User: How does an antibody grip a surface that mixes acidic and basic side chains with nonpolar patches, spread over strands and loops? The target is a cupin domain-containing protein from Betaproteobacteria.

Target: MGGPDYSPVFGGCVEGDRMMVAVMRAPAGKFADLHSHPNEQWIYILEGRLEFHIEDQVQILGPGAVIYIPAEKLHKAGALPDSDCVFFTCKDAASGLHGTKHPE

Starting antibody Fv: VH: EVQLQQSGAELARPGASVKLSCKASGYTSTNHFMQWVKQRPGQGLEWIGAIKAFDGETRYIQNFKGKATLTADKSSSTAYMQLSSLASEDSAVYYCARFPVYDGNQLRSYWGQGTSVTVSS VL: DIVMTQSPASLSMAIGEKVTIRCITSTDLYKILNWYQQKPGEPPKLLISEASNLQPGVPSRFSSSGYGTDFVFTIENMLSEDVADYYCLQFYHAPATFGGGTKLEIK

A model of the two together, with the target as the first chain:
């Protein structure tokens, strides 16, 4: 399953009645564009490191980190160049799968 | 324990090619790049490029495009670097390495023992 | 390409003195800068990852600090076994780049 045009992230997604979950791969050194979506989103990093930007903050997070993205909050992320980042993520199913790219 | 074992020393004539190998043993991930680094006698470290075994993606510094060709054999956990059109400035020790990546909950780095390449007329 | 300006290029220190090595980068690396030690005939050995994380087995007299573009590596109470070449490395952006190195010798 591929990601939207603002993100190079890809992976498998499973949708339940109210929630969707996925194990996603962010290719090393590739960044998603700044975007938002109506879903709250949780991310749990399994492998590699993710550089995460939200609310003018930058964090570089590795395996075991839990990331919370509030509904409608602008964010972008990418894997550091040394390895792909593999992460688990979940969102609510009612708000759809993809977000809205922000014209930087 | 992760170990990187490199092939033995090479003696070559100008204009020839050599192919160096780097075999990983122990836990390694195909998601991590294998790096290649050059060091001339008495000089510093110079990055050549890297290859990711998962999909074969390669990266090269401009100076080594056309000089170095990186390949990997996922089934044998072995990365290769071919150096072509050898000249005296290619005489160096060549390392394969993992730059710091998570191995478990710690950042670790692994380096091969180095392969000496000597180009002489 | 990110330029790594490492200073000094060489340094002679007496046993017990404090060693200071700097690495100035052309681009904000946040904390993603690593320090390596290399002894003759050996491959480089990682001492400190991500600006401040001491690797297992590395003595506590080694430390580093920095964020952004200015990074400092320190050896408190230099010992004879610390004679080596030292390098900073970034791979926050491709291509990876090393500092020019610092040759540390006993005075």
């Amino acid at each position: 399953m591929g990601g939207p045009d603002y993100s190079p992230v890809f992976g498998g997604c499973v949708e339940g009645d109210r929630m969707m979950v996925a194990v996603m791969r962010a290719p090393a050194g590739k960044f998603a564009d700044l975007h938002s979506h109506p879903n709250e989103q949780w991310i749990y990093i399994l492998e590699g490191r993710l550089e995460f930007h939200i609310e003018d903050q930058v964090q570089i997070l590795g395996p075991g980190a839990v990331i919370y993205i509030p509904a409608e909050k602008l964010h972008k992320a990418g894997a550091l160049p040394d390895s792909d980042c593999v992460f688990f993520t979940c969102k609510d199913a009612a708000s759809g799968l993809h977000g809205t790219k922000h014209p930087e | 324990e992760v170990q990187l074992q490199q092939s033995g020393a090479e003696l070559a004539r100008p204009g020839a090619s050599v192919k160096l190998s780097c075999k990983a043993s122990g836990y390694t991930s195909t998601n991590h790049f294998m790096q290649w680094v050059k060091q001339r006698p008495g000089q510093g470290l110079e990055w050549i490029g890297a290859i990711k075994a998962f999909d074969g993606e390669t990266r090269y510094i401009q100076n080594f495009k056309g000089k170095a060709t990186l390949t990997a054999d996922k089934s044998s956990s072995t990365a290769y670097m071919q150096l072509s059109s050898l000249a005296s400035e290619d005489s160096a020790v060549y390392y394969c390495a993992r730059f710091p990546v998570y191995d478990g909950n710690q950042l670790r780095s692994y380096w091969g023992q180095g392969t000496s390449v000597t180009v002489s007329s | 390409d990110i330029v790594m300006t490492q200073s000094p290029a060489s340094l002679s220190m007496a046993i017990g003195e404090k060693v200071t090595i700097r690495c100035i980068t052309s681009t904000d690396l946040y904390k993603i800068l690593n320090w390596y030690q290399q002894k003759p005939g050996e491959p480089p050995k990682l001492l400190i990852s991500e600006a401040s994380n001491l690797q297992p087995g590395v003595p506590s007299r080694f430390s580093s600090s920095g964020y952004g573009t200015d990074f400092v590596f320190t050896i408190e109470n230099m010992l004879s076994e610390d004679v080596a070449d030292y390098y900073c490395l970034q791979f926050y952006h491709a291509p990876a780049t090393f500092g020019g190195g610092t040759k540390l010798e006993i005075k």

Reply: It has to complement the charges and fit the nonpolar patches at once. Every structure and change in binding here is predicted, not measured. Numbering is sequential along each chain; antibody residues are marked heavy or light, and all others are the target's.

User: The first round is light Phe91Ser, in CDR-L3, where the ring rests against Pro81 and Asp82. Does it raise, lower or preserve binding?

Reply: It is predicted to raise it, and becomes the baseline. The serine hydrogen-bonds to Asp82, as does heavy Gln35, while heavy Arg59 settles against Pro81. A small polar group probably suits that carboxylate better than a bulky ring.

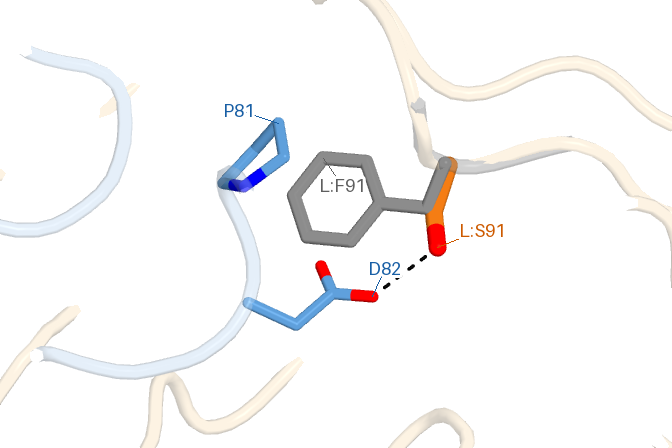
Light Phe91Ser by Pro81 and Asp82, with the old side chain gray, the new orange and target residues blue. Dashes in these pictures mark polar contacts in a single prediction; the description keeps to bonds found in a majority of the models.

User: Heavy Phe99Arg and heavy Gly104Lys come together in CDR-H3, where the originals only graze Asp82 and Pro63, respectively. A help, a hindrance or neither?

Reply: A large predicted hindrance, so the baseline stays. The complex cannot be placed with confidence, leaving no contacts to interpret. Two long cations may disturb the loop, but neither can be singled out.

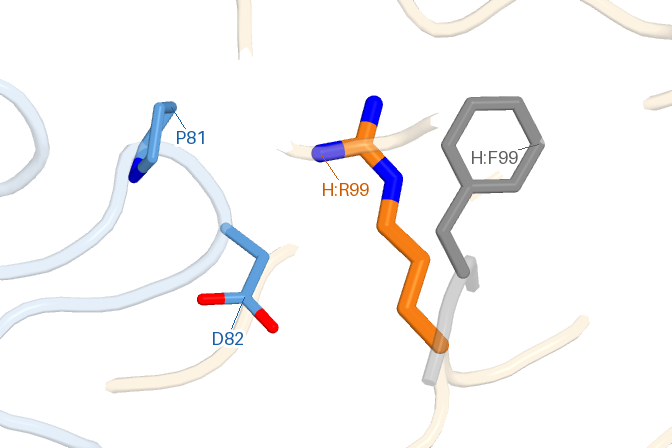
Heavy Phe99Arg, with Pro81 and Asp82.

User: In CDR-L3, light Tyr92 hydrogen-bonds to Glu51 and lies against it and Leu80, while light Ala94 makes no lasting contact. What's the verdict on light Tyr92Arg with light Ala94Val?

Reply: Favourable: predicted binding improves, and both join the baseline. The arginine forms a salt bridge with Glu51 and the valine meets Pro81. Light Tyr30 also reaches Glu51, though heavy Gln35 loses its bond to Asp82. Charge pairing and nonpolar contact could each contribute.

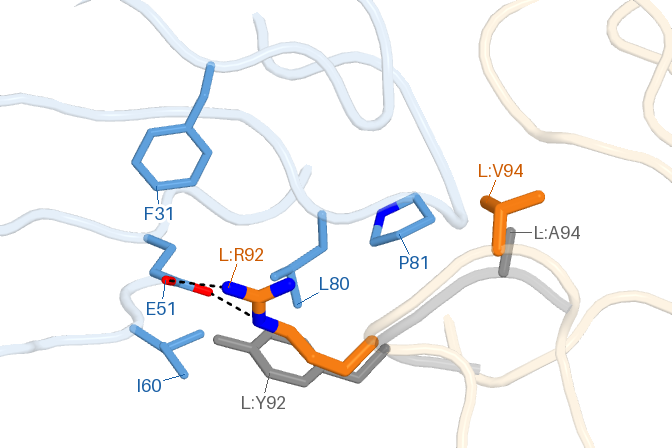
Light Tyr92Arg and Ala94Val, with Phe31, Glu51, Leu80 and Pro81.

User: Light Leu29, in CDR-L1, has no steady contact with the target. Does light Leu29Ile improve affinity?

Reply: Yes, predicted affinity improves, and the mutation is kept. Isoleucine makes no steady contact either, but light Arg92 now packs against Phe31 and Glu51. The effect seems indirect, perhaps through the branched side chain adjusting neighbouring loops.

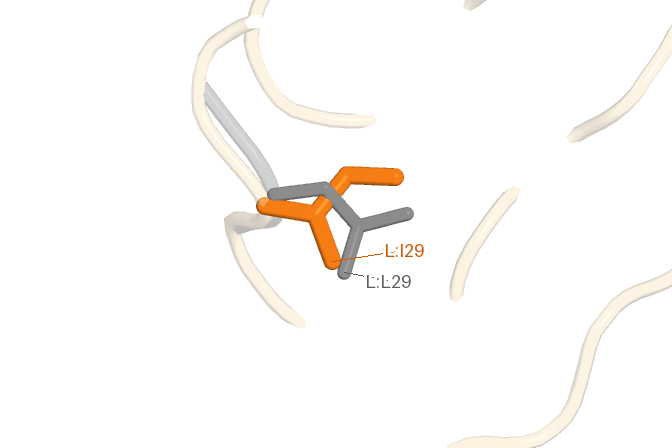
Light Leu29Ile, with no target residue close enough to draw.

User: Heavy Gly56, in CDR-H2, also stays clear of the target. Is heavy Gly56Asp expected to increase affinity?

Reply: No; essentially no change is expected, and the baseline stands. The aspartate finds no partner on the target, which probably explains why its charge matters so little.

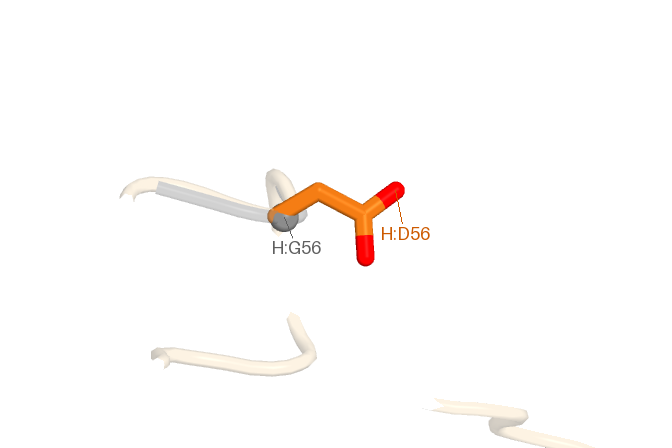
Heavy Gly56Asp, with no target residue within drawing range.

User: Heavy Lys52, in CDR-H2, lies against Asp84 and forms a salt bridge with it. Does heavy Lys52Phe make the antibody stick better?

Reply: No, predicted binding stays roughly where it is, so lysine remains. The ring rests on Asp84 without pairing charges. Heavy Phe33 gains contact with Asp82, while heavy Asn31 loses Arg25 and heavy His32 loses Ser83. The salt bridge appears replaceable, perhaps because packing compensates.

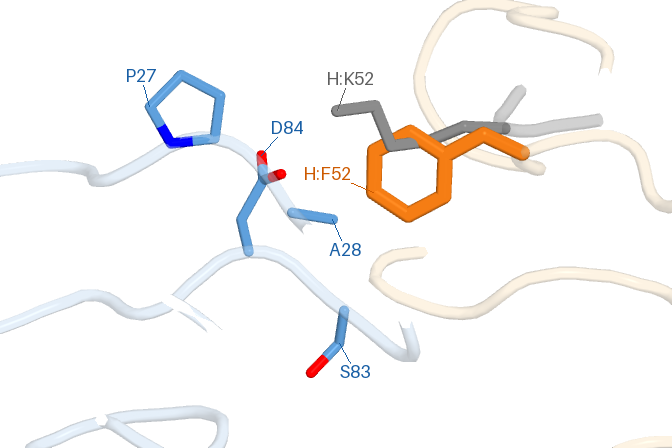
Heavy Lys52Phe, with Ala28, Ser83 and Asp84.

User: Light Ser91 hydrogen-bonds to Asp82. Does light Ser91Asn raise, lower or preserve binding?

Reply: It is predicted to preserve it, and serine stays. Asparagine only brushes Pro81 and Asp82, and light Lys31 loses its hydrogen bond to the Ile60 backbone. So the earlier gain may owe more to removing the ring than to serine's hydrogen bond.

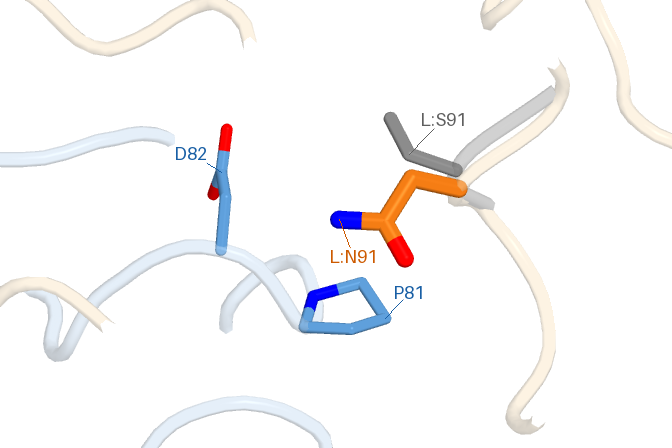
Light Ser91Asn, with Pro81 and Asp82.

User: Heavy His32, in CDR-H1, touches Ser83; light Arg92 lies against Phe31 and pairs with Glu51. Do heavy His32Arg and light Arg92Asn together help, hinder or do neither?

Reply: They greatly hinder predicted binding, and both are dropped. Heavy Arg32 still touches Ser83, but light Asn92 scarcely reaches Glu51 and Pro81. Heavy Asn31 and heavy Phe54 also lose Arg25, and heavy Lys52 loses its packing against Asp84. The missing Glu51 salt bridge is a plausible cause, though the heavy mutation may share the blame.

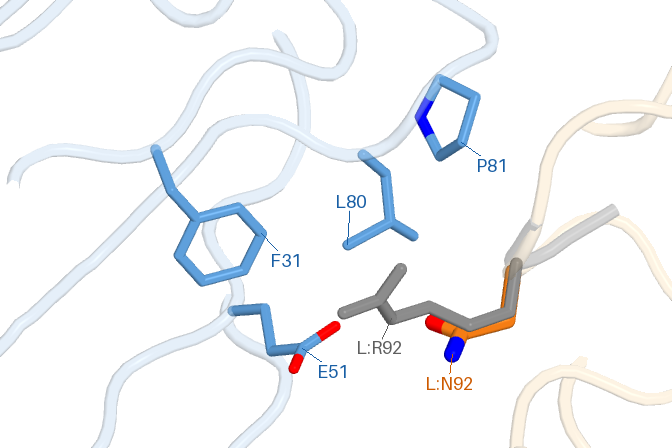
Light Arg92Asn, with Phe31, Glu51, Leu80 and Pro81.

User: Heavy Phe54, in CDR-H2, leans on Arg25. What's the verdict on heavy Phe54Tyr?

Reply: Neutral: predicted binding is about the same, and the baseline holds. Tyrosine leans on Arg25 too, and its hydroxyl seems to add nothing useful.

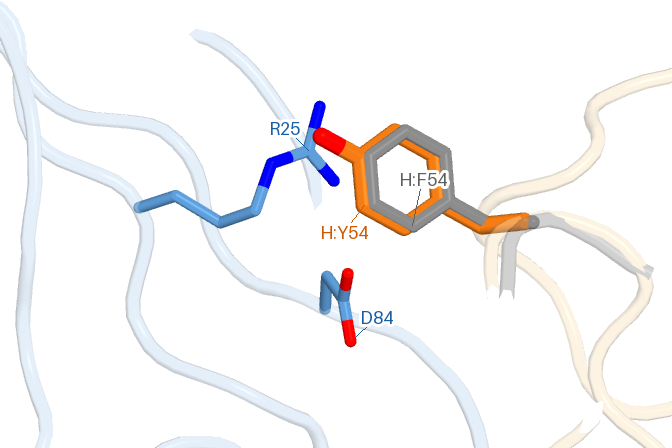
Heavy Phe54Tyr, with Arg25 and Asp84.

User: In CDR-H2, heavy Lys52 pairs with Asp84, while heavy Arg59 hydrogen-bonds to the backbones of Ala28 and Pro81 and rests against that proline. Does heavy Lys52Arg with heavy Arg59His improve affinity?

Reply: No, predicted affinity drops, so neither is kept. Heavy Arg52 retains the salt bridge, but heavy His59 loses touch with the target, and heavy Asn31 loses its hydrogen bonds to Arg25, Glu47 and Asp84. Histidine may be too short to reach those backbones, although this round cannot separate the two mutations.

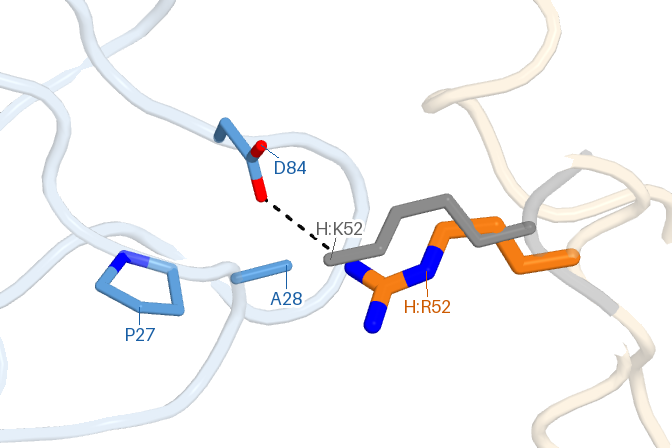
Heavy Lys52Arg, with Pro27, Ala28 and Asp84.

User: Heavy Leu107, in CDR-H3, sits against Arg49. Is heavy Leu107Ala expected to increase affinity?

Reply: No; a decrease is expected, and leucine stays. Alanine falls short of the target, heavy Val101 loses Asp82, and heavy Tyr102 loses Gly62 and Pro63, despite new CDR-H1 contacts with Glu47 and Ser83. Leucine's bulk probably both covers Arg49 and braces its own loop.

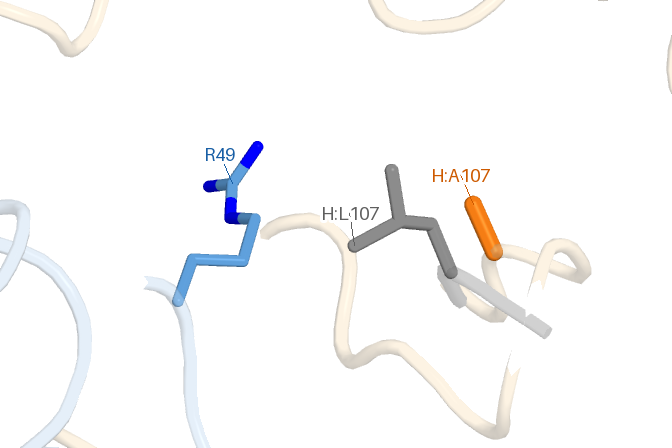
Heavy Leu107Ala, with Arg49.

User: Heavy Gly56 has no steady contact, while light Ile32, in CDR-L1, nestles against Ile60 and Leu80. Does heavy Gly56Asp with light Ile32Val make the antibody stick better?

Reply: No, modelled binding hardly moves, and the baseline is unchanged. The aspartate again finds no partner. Valine keeps Leu80, but both it and light Tyr30 lose Ile60, while heavy Phe33 gains contact with Asp82. Since heavy Gly56Asp alone is neutral, a slightly smaller aliphatic residue seems tolerated at light 32.

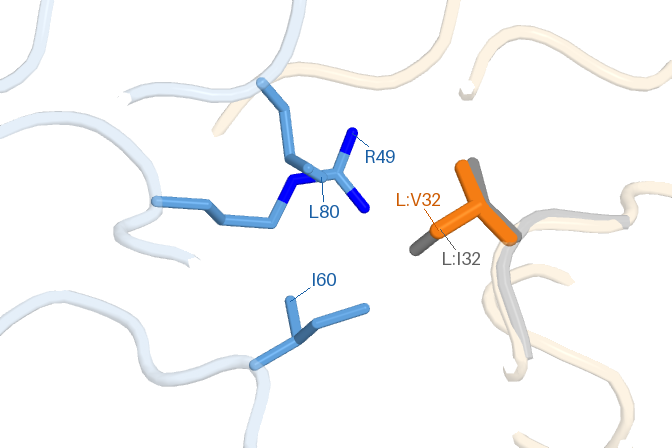
Light Ile32Val, with Arg49, Ile60 and Leu80.

User: Take the same light Ile32, against Ile60 and Leu80. Does light Ile32Phe raise, lower or preserve binding?

Reply: It is predicted to lower it sharply, so isoleucine stays. The ring still touches both residues, but light Tyr30 loses Glu51 and Val58, and heavy Leu107 loses Arg49, even as CDR-H1 gains contact with Glu47. The ring is probably too large for this space and displaces its neighbours.

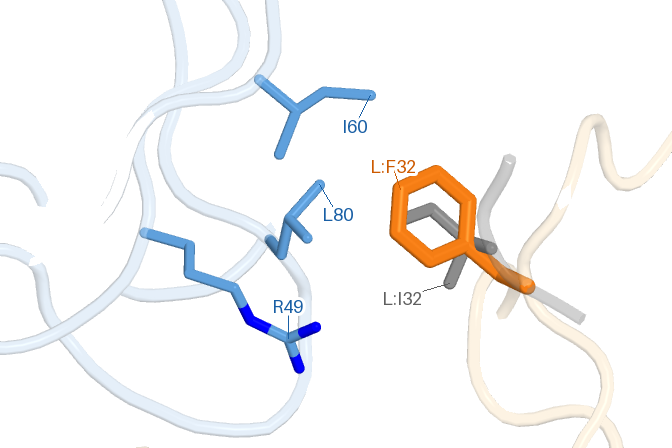
Light Ile32Phe, with Arg49, Ile60 and Leu80.

User: Heavy Phe54 rests on Arg25, and heavy Gly56 is away from the target. Is heavy Phe54Leu with heavy Gly56Asp a help, a hindrance or neither?

Reply: Neither, by the prediction, so the baseline remains. Leucine just skims Arg25 and Asp84, and the aspartate stays unpaired. Heavy Asn31 loses Arg25 and heavy Lys52 its packing against Asp84, while heavy Gln35 regains its bond to Asp82. An aromatic ring at heavy 54 appears optional.

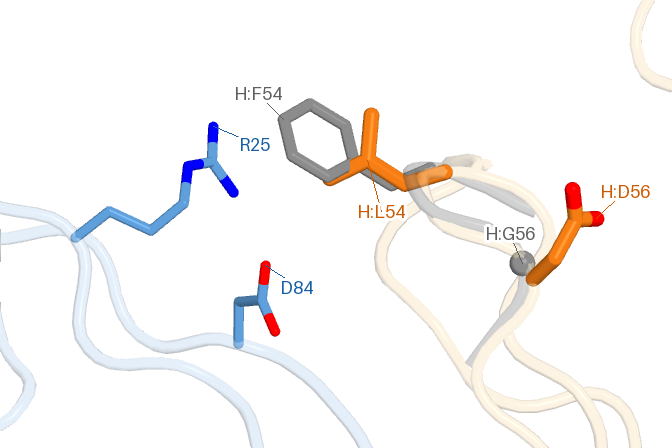
Heavy Phe54Leu and Gly56Asp, with Arg25 and Asp84.

User: Heavy Asn31, in CDR-H1, hydrogen-bonds to Arg25 and Glu47, and meets Asp84 through packing and a backbone-to-backbone bond. What's the verdict on heavy Asn31Lys?

Reply: Neutral, with predicted binding much the same, so asparagine stays. Lysine keeps the Asp84 contacts but loses the other two bonds. Heavy Phe33 gains contact with Asp82, and heavy Lys52 comes near the like-charged Arg25. The backbone bond, which needs no particular side chain, may be what counts here.

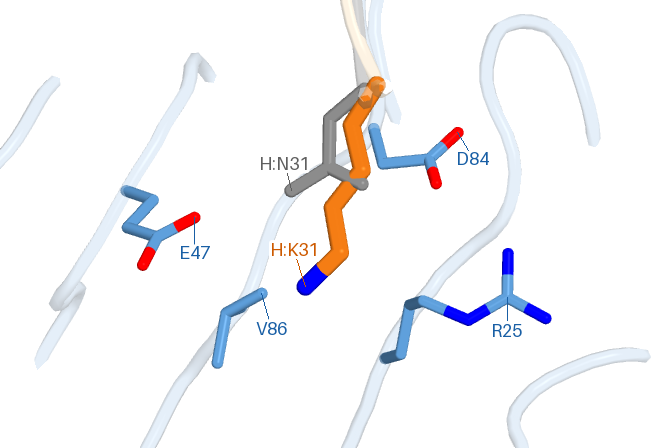
Heavy Asn31Lys, with Arg25, Glu47 and Asp84.

User: Which design is best overall?

Reply: The one carrying light Leu29Ile, Phe91Ser, Tyr92Arg and Ala94Val, with the heavy chain unchanged. It is predicted to bind far better than the start, with a confidently modelled interface.

Final design: VH: EVQLQQSGAELARPGASVKLSCKASGYTSTNHFMQWVKQRPGQGLEWIGAIKAFDGETRYIQNFKGKATLTADKSSSTAYMQLSSLASEDSAVYYCARFPVYDGNQLRSYWGQGTSVTVSS VL: DIVMTQSPASLSMAIGEKVTIRCITSTDIYKILNWYQQKPGEPPKLLISEASNLQPGVPSRFSSSGYGTDFVFTIENMLSEDVADYYCLQSRHVPATFGGGTKLEIK

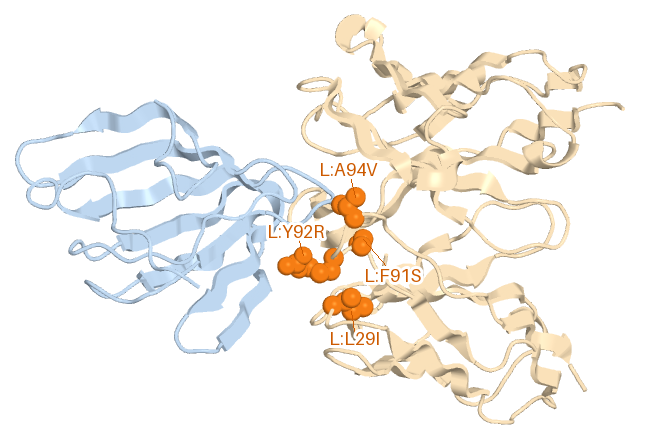
The final complex, target pale blue and antibody pale orange, with side chains that differ from the start as orange spheres.

User: So what does this target want from a binder?

Reply: The predictions favour engaging the Leu80 to Asp84 loop alongside the strand residues Arg49, Glu51 and Ile60. On the light chain, that means a small polar residue at 91 beside Asp82, a modest aliphatic one at 32 against Ile60 and Leu80, and isoleucine supporting from 29. Arginine at 92 for Glu51 and valine at 94 for Pro81 are favoured as a pair.

On the heavy chain, they favour leucine at 107 against Arg49 and probably arginine at 59 for the Ala28 and Pro81 backbones. Heavy Phe33 and heavy Tyr102 also line the interface, and light Glu50 pairs with Arg49, but these are untested. Heavy 31, 52, 54 and 56 tolerate some substitution without gain.

The predictions disfavour phenylalanine at light 32 or 91 and trimming heavy 107 to alanine. They also argue against three combinations: cations at heavy 99 and 104, heavy His32Arg with light Arg92Asn, and heavy Lys52Arg with heavy Arg59His.